Side-chain changes in a minibinder against a SocA-like Panacea domain

A glutamate projects from a helix in the middle of the target site, placing a negative charge among aromatic and small nonpolar side chains. It belongs to an antitoxin SocA-like Panacea domain-containing protein from Gammaproteobacteria, paired here with a helical minibinder of 76 residues. Every outcome below is computed from the interface of a predicted structure, and nothing has been measured.

Target sequence: MKTPALKKLQQIIAHCIAYGAMKDGKITKTKLAKLVYLIDFAKFYKFLVHKTGFEYKKLPYGPVTVEFFSVLEYMVAHGLILEEQKGIARLFSLIEEPEGTLLSTQEIELIREVAQKWCQHNTESIVDFTHEQLPWRISRDNEVIPYELITQEEPEQVY

Starting binder: MTLIERVKLAIASVQQDEAEFKAAREALRARAAETGDPKLEKEAGNIGYDRIMEAIFTAKISFLQVDLDELEAEAQ

Here is the predicted structure of the unmutated complex.
């Protein structure tokens, strides 16, 4: 029942885990969500396209989209990825190499670049980075963060 | 465990997460009232956050319920 956009998001999530996990192969839910956010906005910055079209809202703890959480729950329930609890954190890891059949070469390279930049940084670091970006700072609380705001960002601050 | 059983457990897990979220929000509101701390009062008063999180929980459950209905229809 998944739309093409949701299937693509599933593949993006899997690639973010593959490239963005720490040495132990695991990544927190929060860090994973932020990688997906940065990738969606970087895609708009580089290609000027709303490929998946998912909306992000400004919540107290960061930008969020409903679809990320729904797809993540689906992936865990279907045994496509592993979820475990370590203290208060939920950690995710891959079972198999990620499928990329819906992703272009340019998209896969972008995902790798973004995720690898942050893979050795803790969750707090990437959260702080997103809170310093223009789209976050100038958007209103609890409202949609417009993709177009990333075009005003300094190139080195996109991800 | 069957895929149907795994999806049913996922739905129950999301329902538990929602209950825990609501309880944490109630506890936050009580603590804000008790202490008068301006930071807690701002967090407790953010009703928009409550509404968005409730929509997220509803969407996750709906997503998984559609998945479950399809799986059960295929199994007959």
């Amino acid at each position: 029942m998944k739309t093409p956009a949701l299937k693509k998001l599933q593949q993006i999530i899997a690639h973010c885990i593959a490239y963005g996990a720490m040495k132990d192969g695991k990544i927190t839910k929060t860090k994973l969500a932020k990688l997906v956010y940065l990738i969606d906005f970087a895609k708009f910055y580089k290609f000027l396209v709303h490929k998946t079209g998912f909306e992000y809202k400004k919540l107290p703890y960061g930008p969020v989209t409903v679809e990320f959480f729904s797809v993540l729950e689906y992936m865990v329930a279907h045994g496509l990825i592993l979820e475990e609890q370590k203290g208060i954190a939920r950690l995710f890891s891959l079972i198999e190499e990620p499928e990329g059949t819906l992703l272009s070469t340019q998209e896969i390279e972008l995902i790798r670049e973004v995720a690898q930049k942050w893979c050795q940084h803790n969750t707090e670091s990437i959260v702080d980075f997103t809170h310093e970006q223009l789209p976050w700072r100038i958007s209103r609380d609890n409202e949609v963060i417009p993709y177009e705001l990333i075009t005003q960002e300094e190139p080195e601050q996109v991800y | 465990m069957t895929l149907i059983e795994r999806v049913k457990l996922a739905i129950a897990s999301v329902q538990q997460d929602e209950a825990e979220f609501k309880a944490a929000r109630e506890a936050l509101r009580a603590r804000a009232a008790e202490t008068g701390d301006p930071k807690l009062e701002k967090e407790a008063g953010n009703i928009g956050y409550d509404r968005i999180m409730e929509a997220i929980f509803t969407a996750k459950i709906s997503f998984l319920q559609v998945d479950l209905d399809e799986l059960e229809a295929e199994a007959q």

At the start, the binder's third helix supplies most of the interface. Its Tyr49 and Ile52 lie against the target loop around Leu59, while its Lys60, Phe63 and Asp67 follow the target helix bearing that glutamate, Glu73. Each design alters the parent, meaning the best design so far, and all changes are in the binder.

Changing alanine 10 to arginine raises predicted affinity. The alanine, in the first helix, only grazes target Ala77. The arginine lies against target Val76 and Ala77 and forms salt bridges with Glu73 and Glu83, and binder Leu64 also comes to rest on target Glu73. The added reach and charge pairing appear to outweigh any repulsion from target Arg90 nearby. This design becomes the parent.

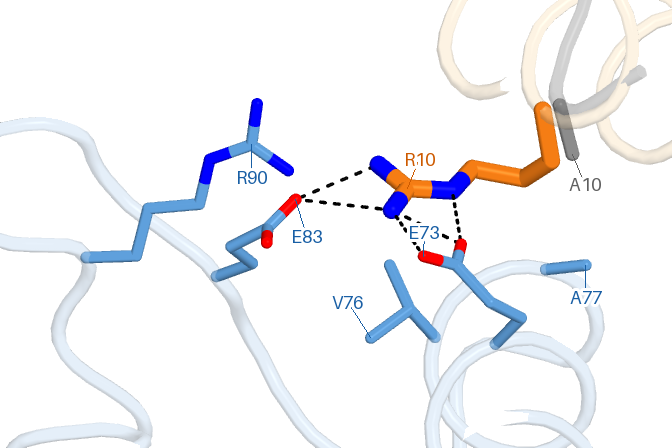
Alanine 10 to arginine, with the old side chain gray, the new one orange, and target Glu73, Val76, Ala77, Glu83 and Arg90 blue. The close-ups each come from a single predicted structure, whose polar contacts are dashed; the text counts only contacts that most of the models share.

With leucine 9 to lysine, serine 62 to alanine and valine 66 to alanine, the modelled interaction gets stronger. None of these positions touches the target consistently, before or after, so contacts do not explain the gain. Alanine may steady the third helix, and lysine may suit an exposed spot on the first. All three changes are carried forward.

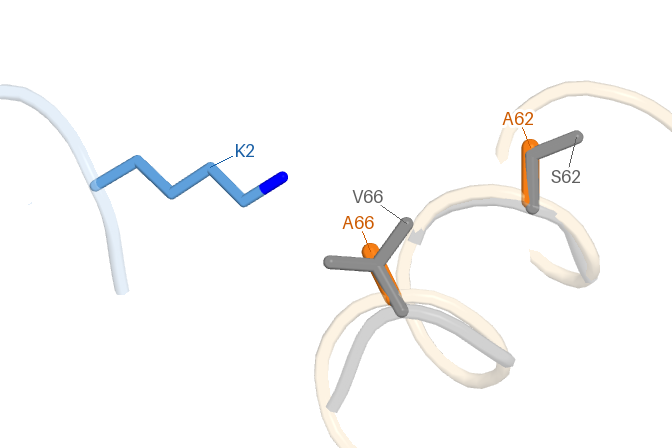
Valine 66 to alanine and serine 62 to alanine, with target Lys2.

Combining arginine 10 to aspartate, isoleucine 52 to leucine, isoleucine 56 to lysine and leucine 64 to phenylalanine is predicted to impair binding severely, and no reliable complex emerges. Aspartate would face the target's acidic Glu73 and Glu83, and lysine would bring charge to target Val66 and Phe69, where binder Ile56 sits. Either mismatch could contribute, although their effects cannot be separated from the other changes.

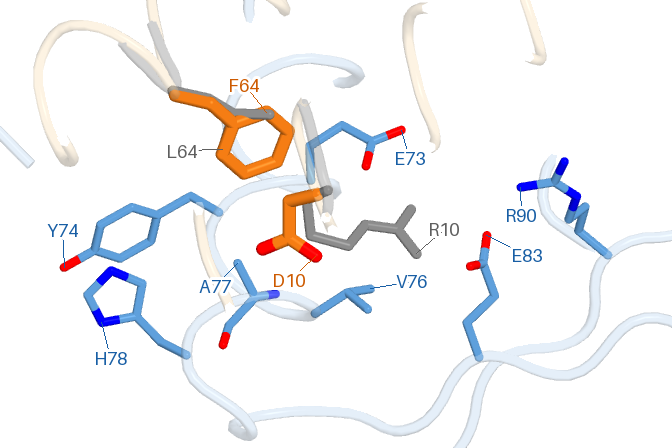
Arginine 10 to aspartate and leucine 64 to phenylalanine, overlaid on the parent's pose near target Glu73, Tyr74 and Glu83.

Lysine 39 to glutamate is predicted to be tolerated. Neither side chain makes lasting contact with the target from this second-helix position, which probably explains why reversing the charge matters so little. The parent keeps its lysine.

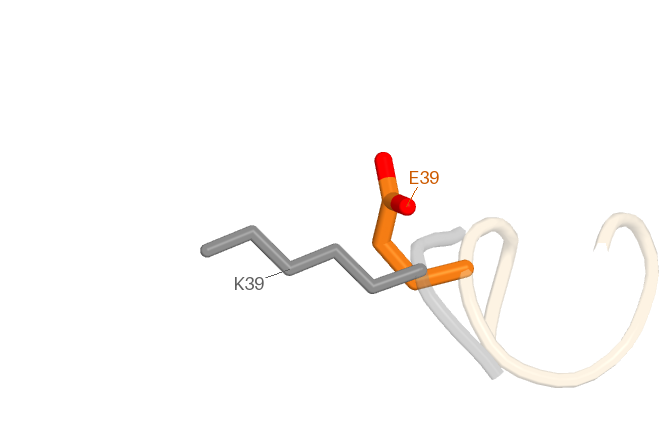
Lysine 39 to glutamate, with no target residue close enough to draw.

After arginine 10 to glutamate, glutamate 43 to aspartate, isoleucine 52 to valine and lysine 60 to tyrosine, predicted affinity falls sharply. The binder can no longer be placed with confidence. In the parent, binder Arg10 and Lys60 both pair with target Glu73, so removing them while adding an acid plausibly turns attraction into repulsion.

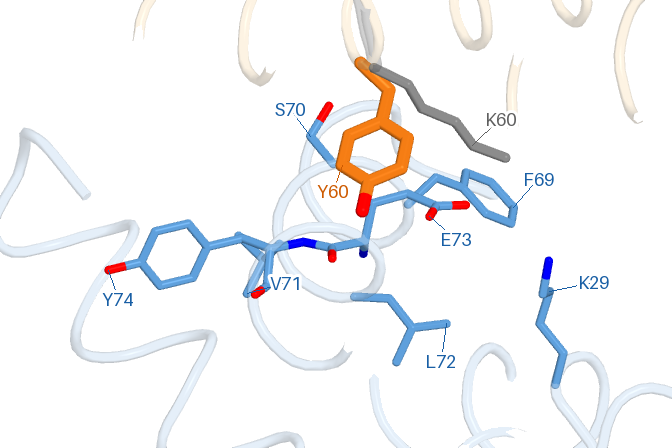
Lysine 60 to tyrosine, overlaid on the parent's pose near target Lys29, Phe69, Ser70 and Glu73.

A design carrying arginine 10 to alanine, lysine 60 to serine, alanine 66 to valine and aspartate 67 to serine has far lower predicted affinity and no dependable pose. The short replacements at 10 and 60 cannot make the parent's salt bridges. Binder Asp67, which rests on target Tyr74 and hydrogen bonds to His78, is shortened too, so the loss may be cumulative.

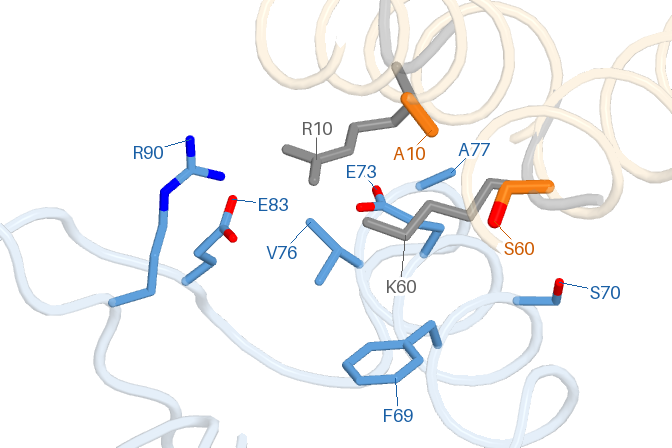
Arginine 10 to alanine and lysine 60 to serine, set on the parent's pose beside target Phe69, Glu73 and Glu83.

Valine 14 to tyrosine, on its own, is predicted to be highly damaging. The valine sits on the first helix directly against target Glu73, and with tyrosine the binder's placement becomes uncertain. The likely reason is that a space suited to a small branched side chain cannot take an aromatic ring.

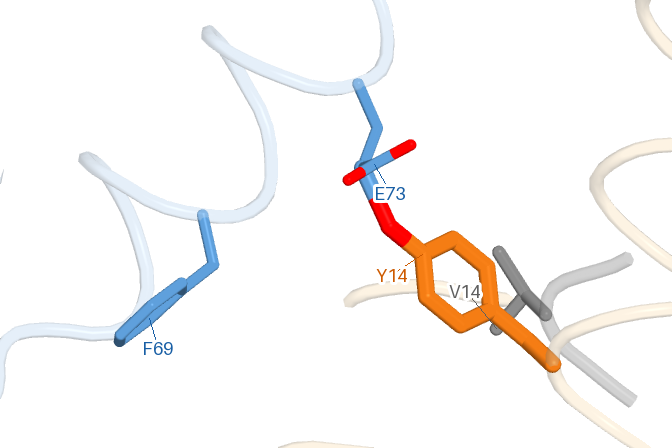
Valine 14 to tyrosine, beside target Phe69 and Glu73.

Changing glutamine 15 to glutamate leaves predicted affinity about the same. Although next to binder Val14, this position has no persistent target contact with either residue, consistent with the turn of the helix pointing it elsewhere. The change is not kept.

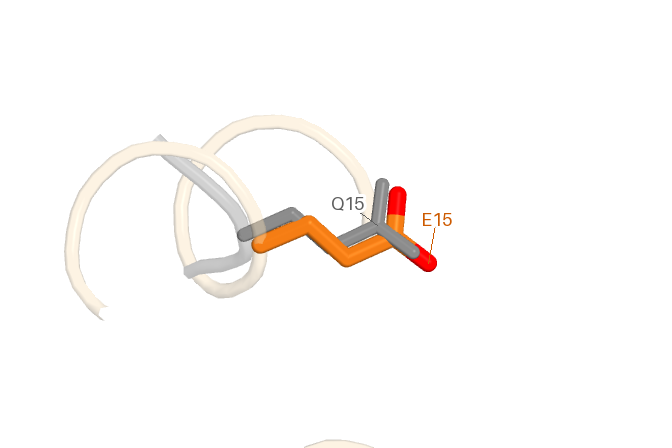
Glutamine 15 to glutamate, with no target residue within drawing range.

With arginine 10 to proline, the modelled interaction gets much weaker, and no convincing complex forms. Proline cannot reach or pair with target Glu73 and Glu83. It also lacks the backbone amide hydrogen that a helix uses, so it may distort the first helix as well.

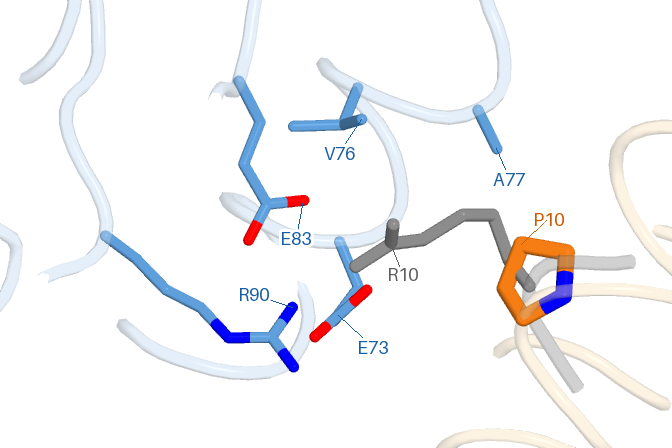
Arginine 10 to proline, facing target Glu73, Val76, Ala77 and Glu83.

Together, aspartate 17 to glutamate, isoleucine 56 to tryptophan and aspartate 67 to threonine lower predicted affinity greatly and leave the pose unresolved. Tryptophan may be too large for the isoleucine's place against target Val66 and Phe69. The other changes could also disturb the salt bridge from binder Asp17 to target Arg90 and the hydrogen bond to target His78.

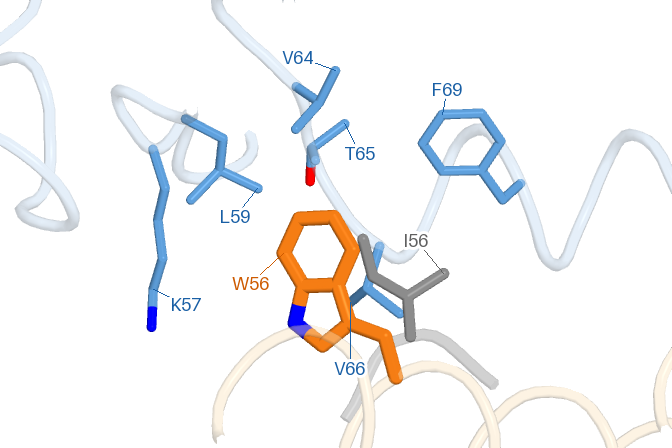
Isoleucine 56 to tryptophan, among target Leu59, Val64, Val66 and Phe69.

The set of arginine 10 to alanine, isoleucine 52 to phenylalanine, methionine 53 to leucine and isoleucine 56 to glutamate is predicted to impair binding heavily. Binder Ala10 merely brushes target Ala77, without the arginine's salt bridges. Binder Phe52 trades target Asn142 for Val64 and Val66, and binder Leu53 makes only marginal contact. Binder Glu56 loses target Val66 and holds a charge against Phe69, probably a poor match. Elsewhere, binder Val14, Asp17 and Tyr49 let go of target Glu73, Arg90 and Leu59 respectively, suggesting a wider loosening.

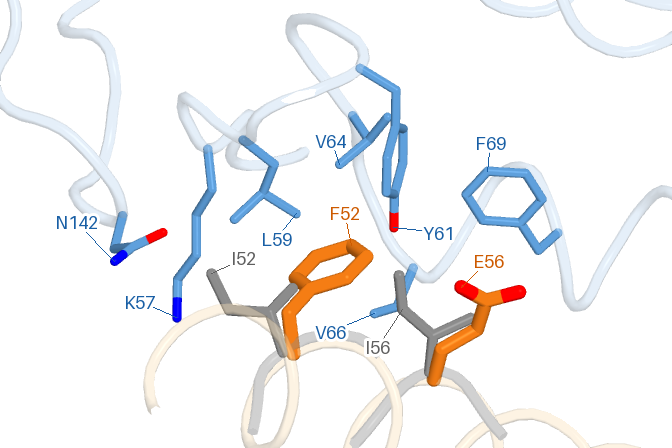
Isoleucine 52 to phenylalanine and isoleucine 56 to glutamate, with target Lys57, Leu59, Val64, Val66 and Phe69.

For leucine 3 to histidine, alanine 59 to tryptophan and alanine 66 to tyrosine, predicted affinity is much lower, with no trustworthy placement. In the parent, binder Leu3 leans on target His78, and binder Ala59 just reaches target Val66 and Ser70. A tryptophan there might wedge the helices apart, though it is not tested alone.

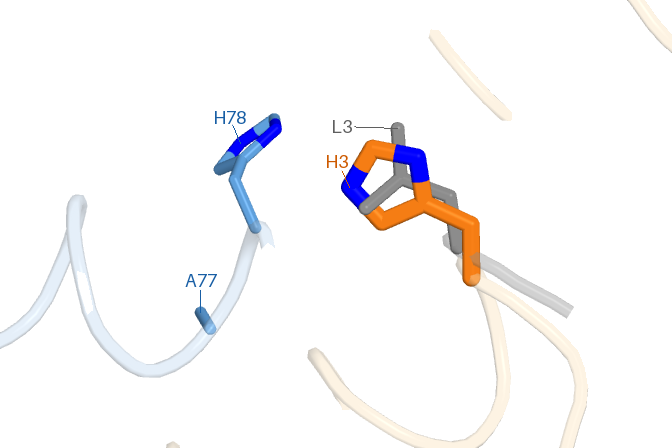
Leucine 3 to histidine, beside target Ala77 and His78.

Changing leucine 3 to valine, arginine 6 to valine and arginine 10 to leucine makes the modelled interaction far weaker and its geometry uncertain. Binder Arg6 normally hydrogen bonds to the backbone of target Val76 and Ala77, near the end of their helix. Nonpolar replacements can supply neither this bonding nor the salt bridges of binder Arg10, so the first helix presumably loses its hold.

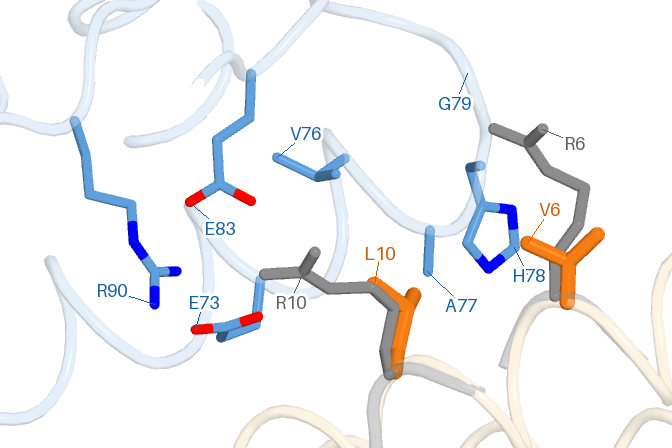
Arginine 10 to leucine and arginine 6 to valine, superposed on the parent's pose near target Glu73, Val76, Ala77 and Glu83.

Tyrosine 49 to arginine, lysine 60 to arginine and leucine 64 to tyrosine are jointly predicted to be very damaging. No clear pose remains, so only the old contacts offer clues. The design gives up an aromatic ring lying on target Leu59 and Pro60, and it may crowd target Glu73 with larger side chains.

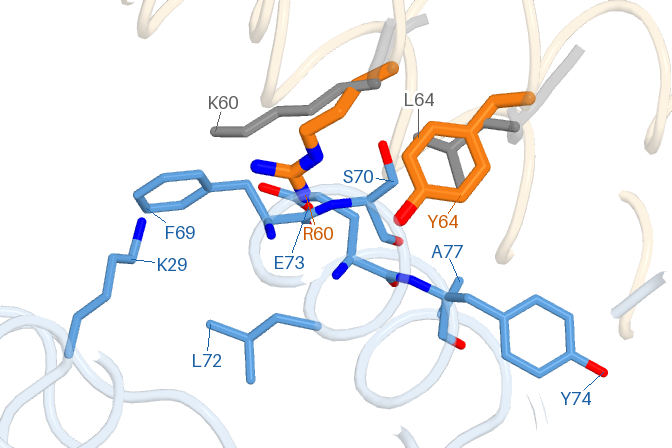
Lysine 60 to arginine and leucine 64 to tyrosine, set on the parent's pose near target Phe69, Glu73 and Tyr74.

With glutamate 43 to arginine, asparagine 46 to proline, phenylalanine 63 to tryptophan and aspartate 67 to glycine, predicted affinity falls steeply, and the binder finds no settled position. The residues that hydrogen bond to target Asn142 and His78 are both replaced. Tryptophan may also overfill the space that binder Phe63 occupies among target Met1, Leu6, Ser70 and Tyr74.

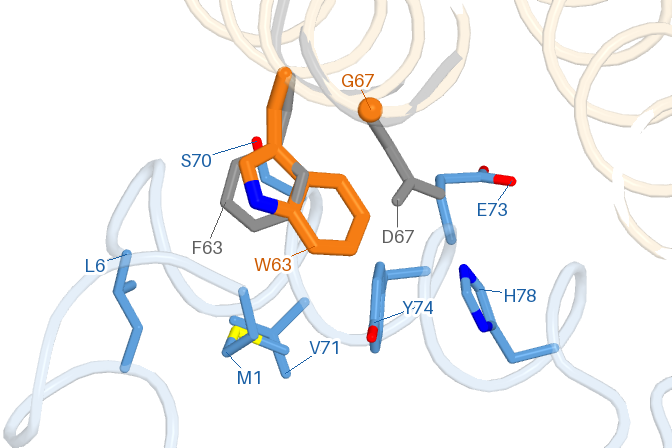
Phenylalanine 63 to tryptophan and aspartate 67 to glycine, overlaid on the parent's pose with target Met1, Leu6, Tyr74 and His78.

Arginine 10 to tyrosine alone is predicted to impair binding greatly, again without a reliable complex. Tyrosine is large and can sit in a helix, but it offers target Glu73 and Glu83 no positive charge. Bulk, it seems, cannot stand in for the arginine's flexible, charged reach.

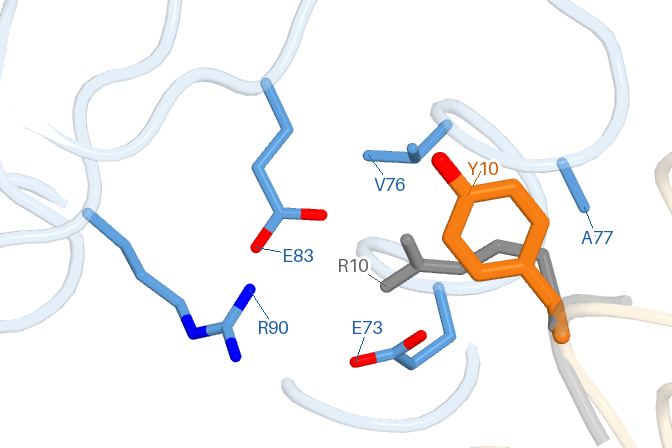
Arginine 10 to tyrosine, with target Glu73, Val76, Ala77, Glu83 and Arg90.

A design with arginine 10 to serine, lysine 60 to serine and aspartate 67 to serine has lower predicted affinity. Binder Ser10 touches target Ala77, and binder Ser60 only skims the target helix. Binder Ser67 retains the contact with target Tyr74 and the hydrogen bond to His78, so the missing salt bridges are the likelier cause. The contacts do not show why the loss is milder than in the similar design with Ala10 and Val66 in the binder.

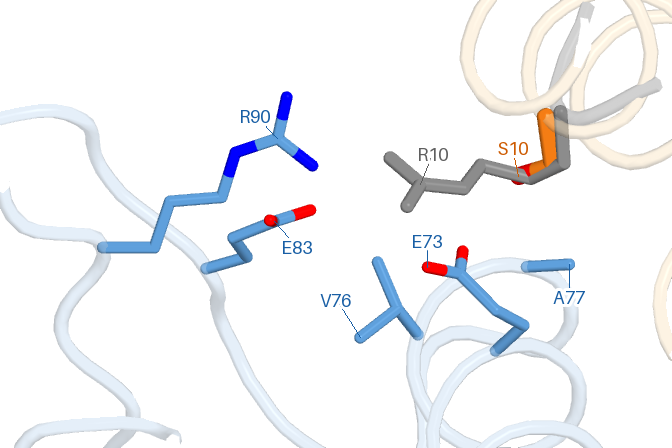
Arginine 10 to serine, near target Glu73, Ala77 and Glu83.

With glutamate 43 to proline, alanine 55 to glutamine, alanine 59 to glycine and lysine 60 to alanine, predicted affinity rises. Position 43 gives up a faint contact with target Tyr61, and binder Gln55 lightly meets target Lys57 and Val66. Removing binder Lys60 costs a salt bridge to target Glu73 but takes a positive charge away from target Lys29. The backbones of binder Gly59 and Ala60 now hydrogen bond to target Ser70, suggesting that smaller residues let the helices approach more closely. No single change can be credited, and all four are kept.

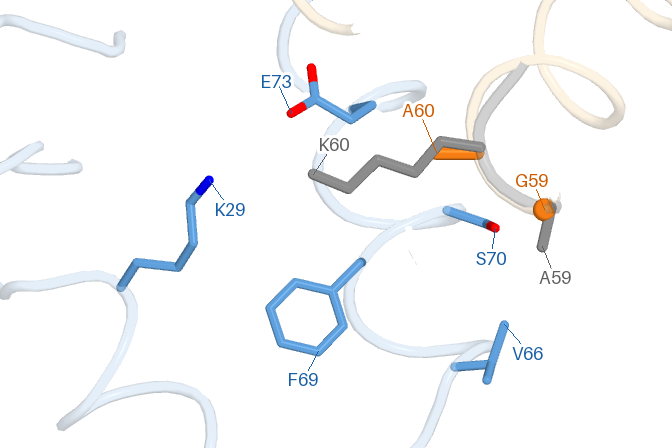
Lysine 60 to alanine and alanine 59 to glycine, with target Lys29, Val66, Phe69, Ser70 and Glu73.

That design is the best overall, with far higher predicted affinity than the start and a confidently modelled interface. It carries Lys9, Arg10, Pro43, Gln55, Gly59, Ala60, Ala62 and Ala66.

Final binder: MTLIERVKKRIASVQQDEAEFKAAREALRARAAETGDPKLEKPAGNIGYDRIMEQIFTGAIAFLQADLDELEAEAQ

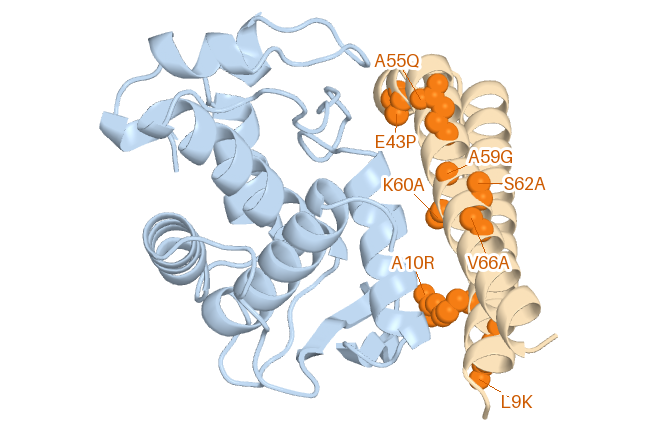
The whole final complex, with the target pale blue, the binder pale orange and side chains that differ from the start as orange spheres.

The predictions most clearly favor arginine at binder position 10, reaching target Glu73 and Glu83, and a compact residue such as valine at 14. They also favor small residues at 59 and 60 opposite target Ser70, though that evidence comes from a combined change. Other contacts persist in the best design without being tested singly. Binder Tyr49, Ile52 and Ile56 cover the nonpolar surface around target Leu59, Val66 and Phe69, and binder Phe63 fits by target Leu6 and Tyr74. Around them, binder Arg6, Asp17, Asn46 and Asp67 make polar links to the target's helix-end backbone, Arg90, Asn142 and His78 respectively.

The predictions disfavor proline or tyrosine at binder position 10 and tyrosine at 14. Less directly, they argue against acidic, small or nonpolar residues at 10, charge or great bulk at 56, and tryptophan at 59 or 63. As modelled, this target prefers a long positive side chain at its glutamates, close-fitting nonpolar residues on its hydrophobic patches, and little bulk where the helices meet.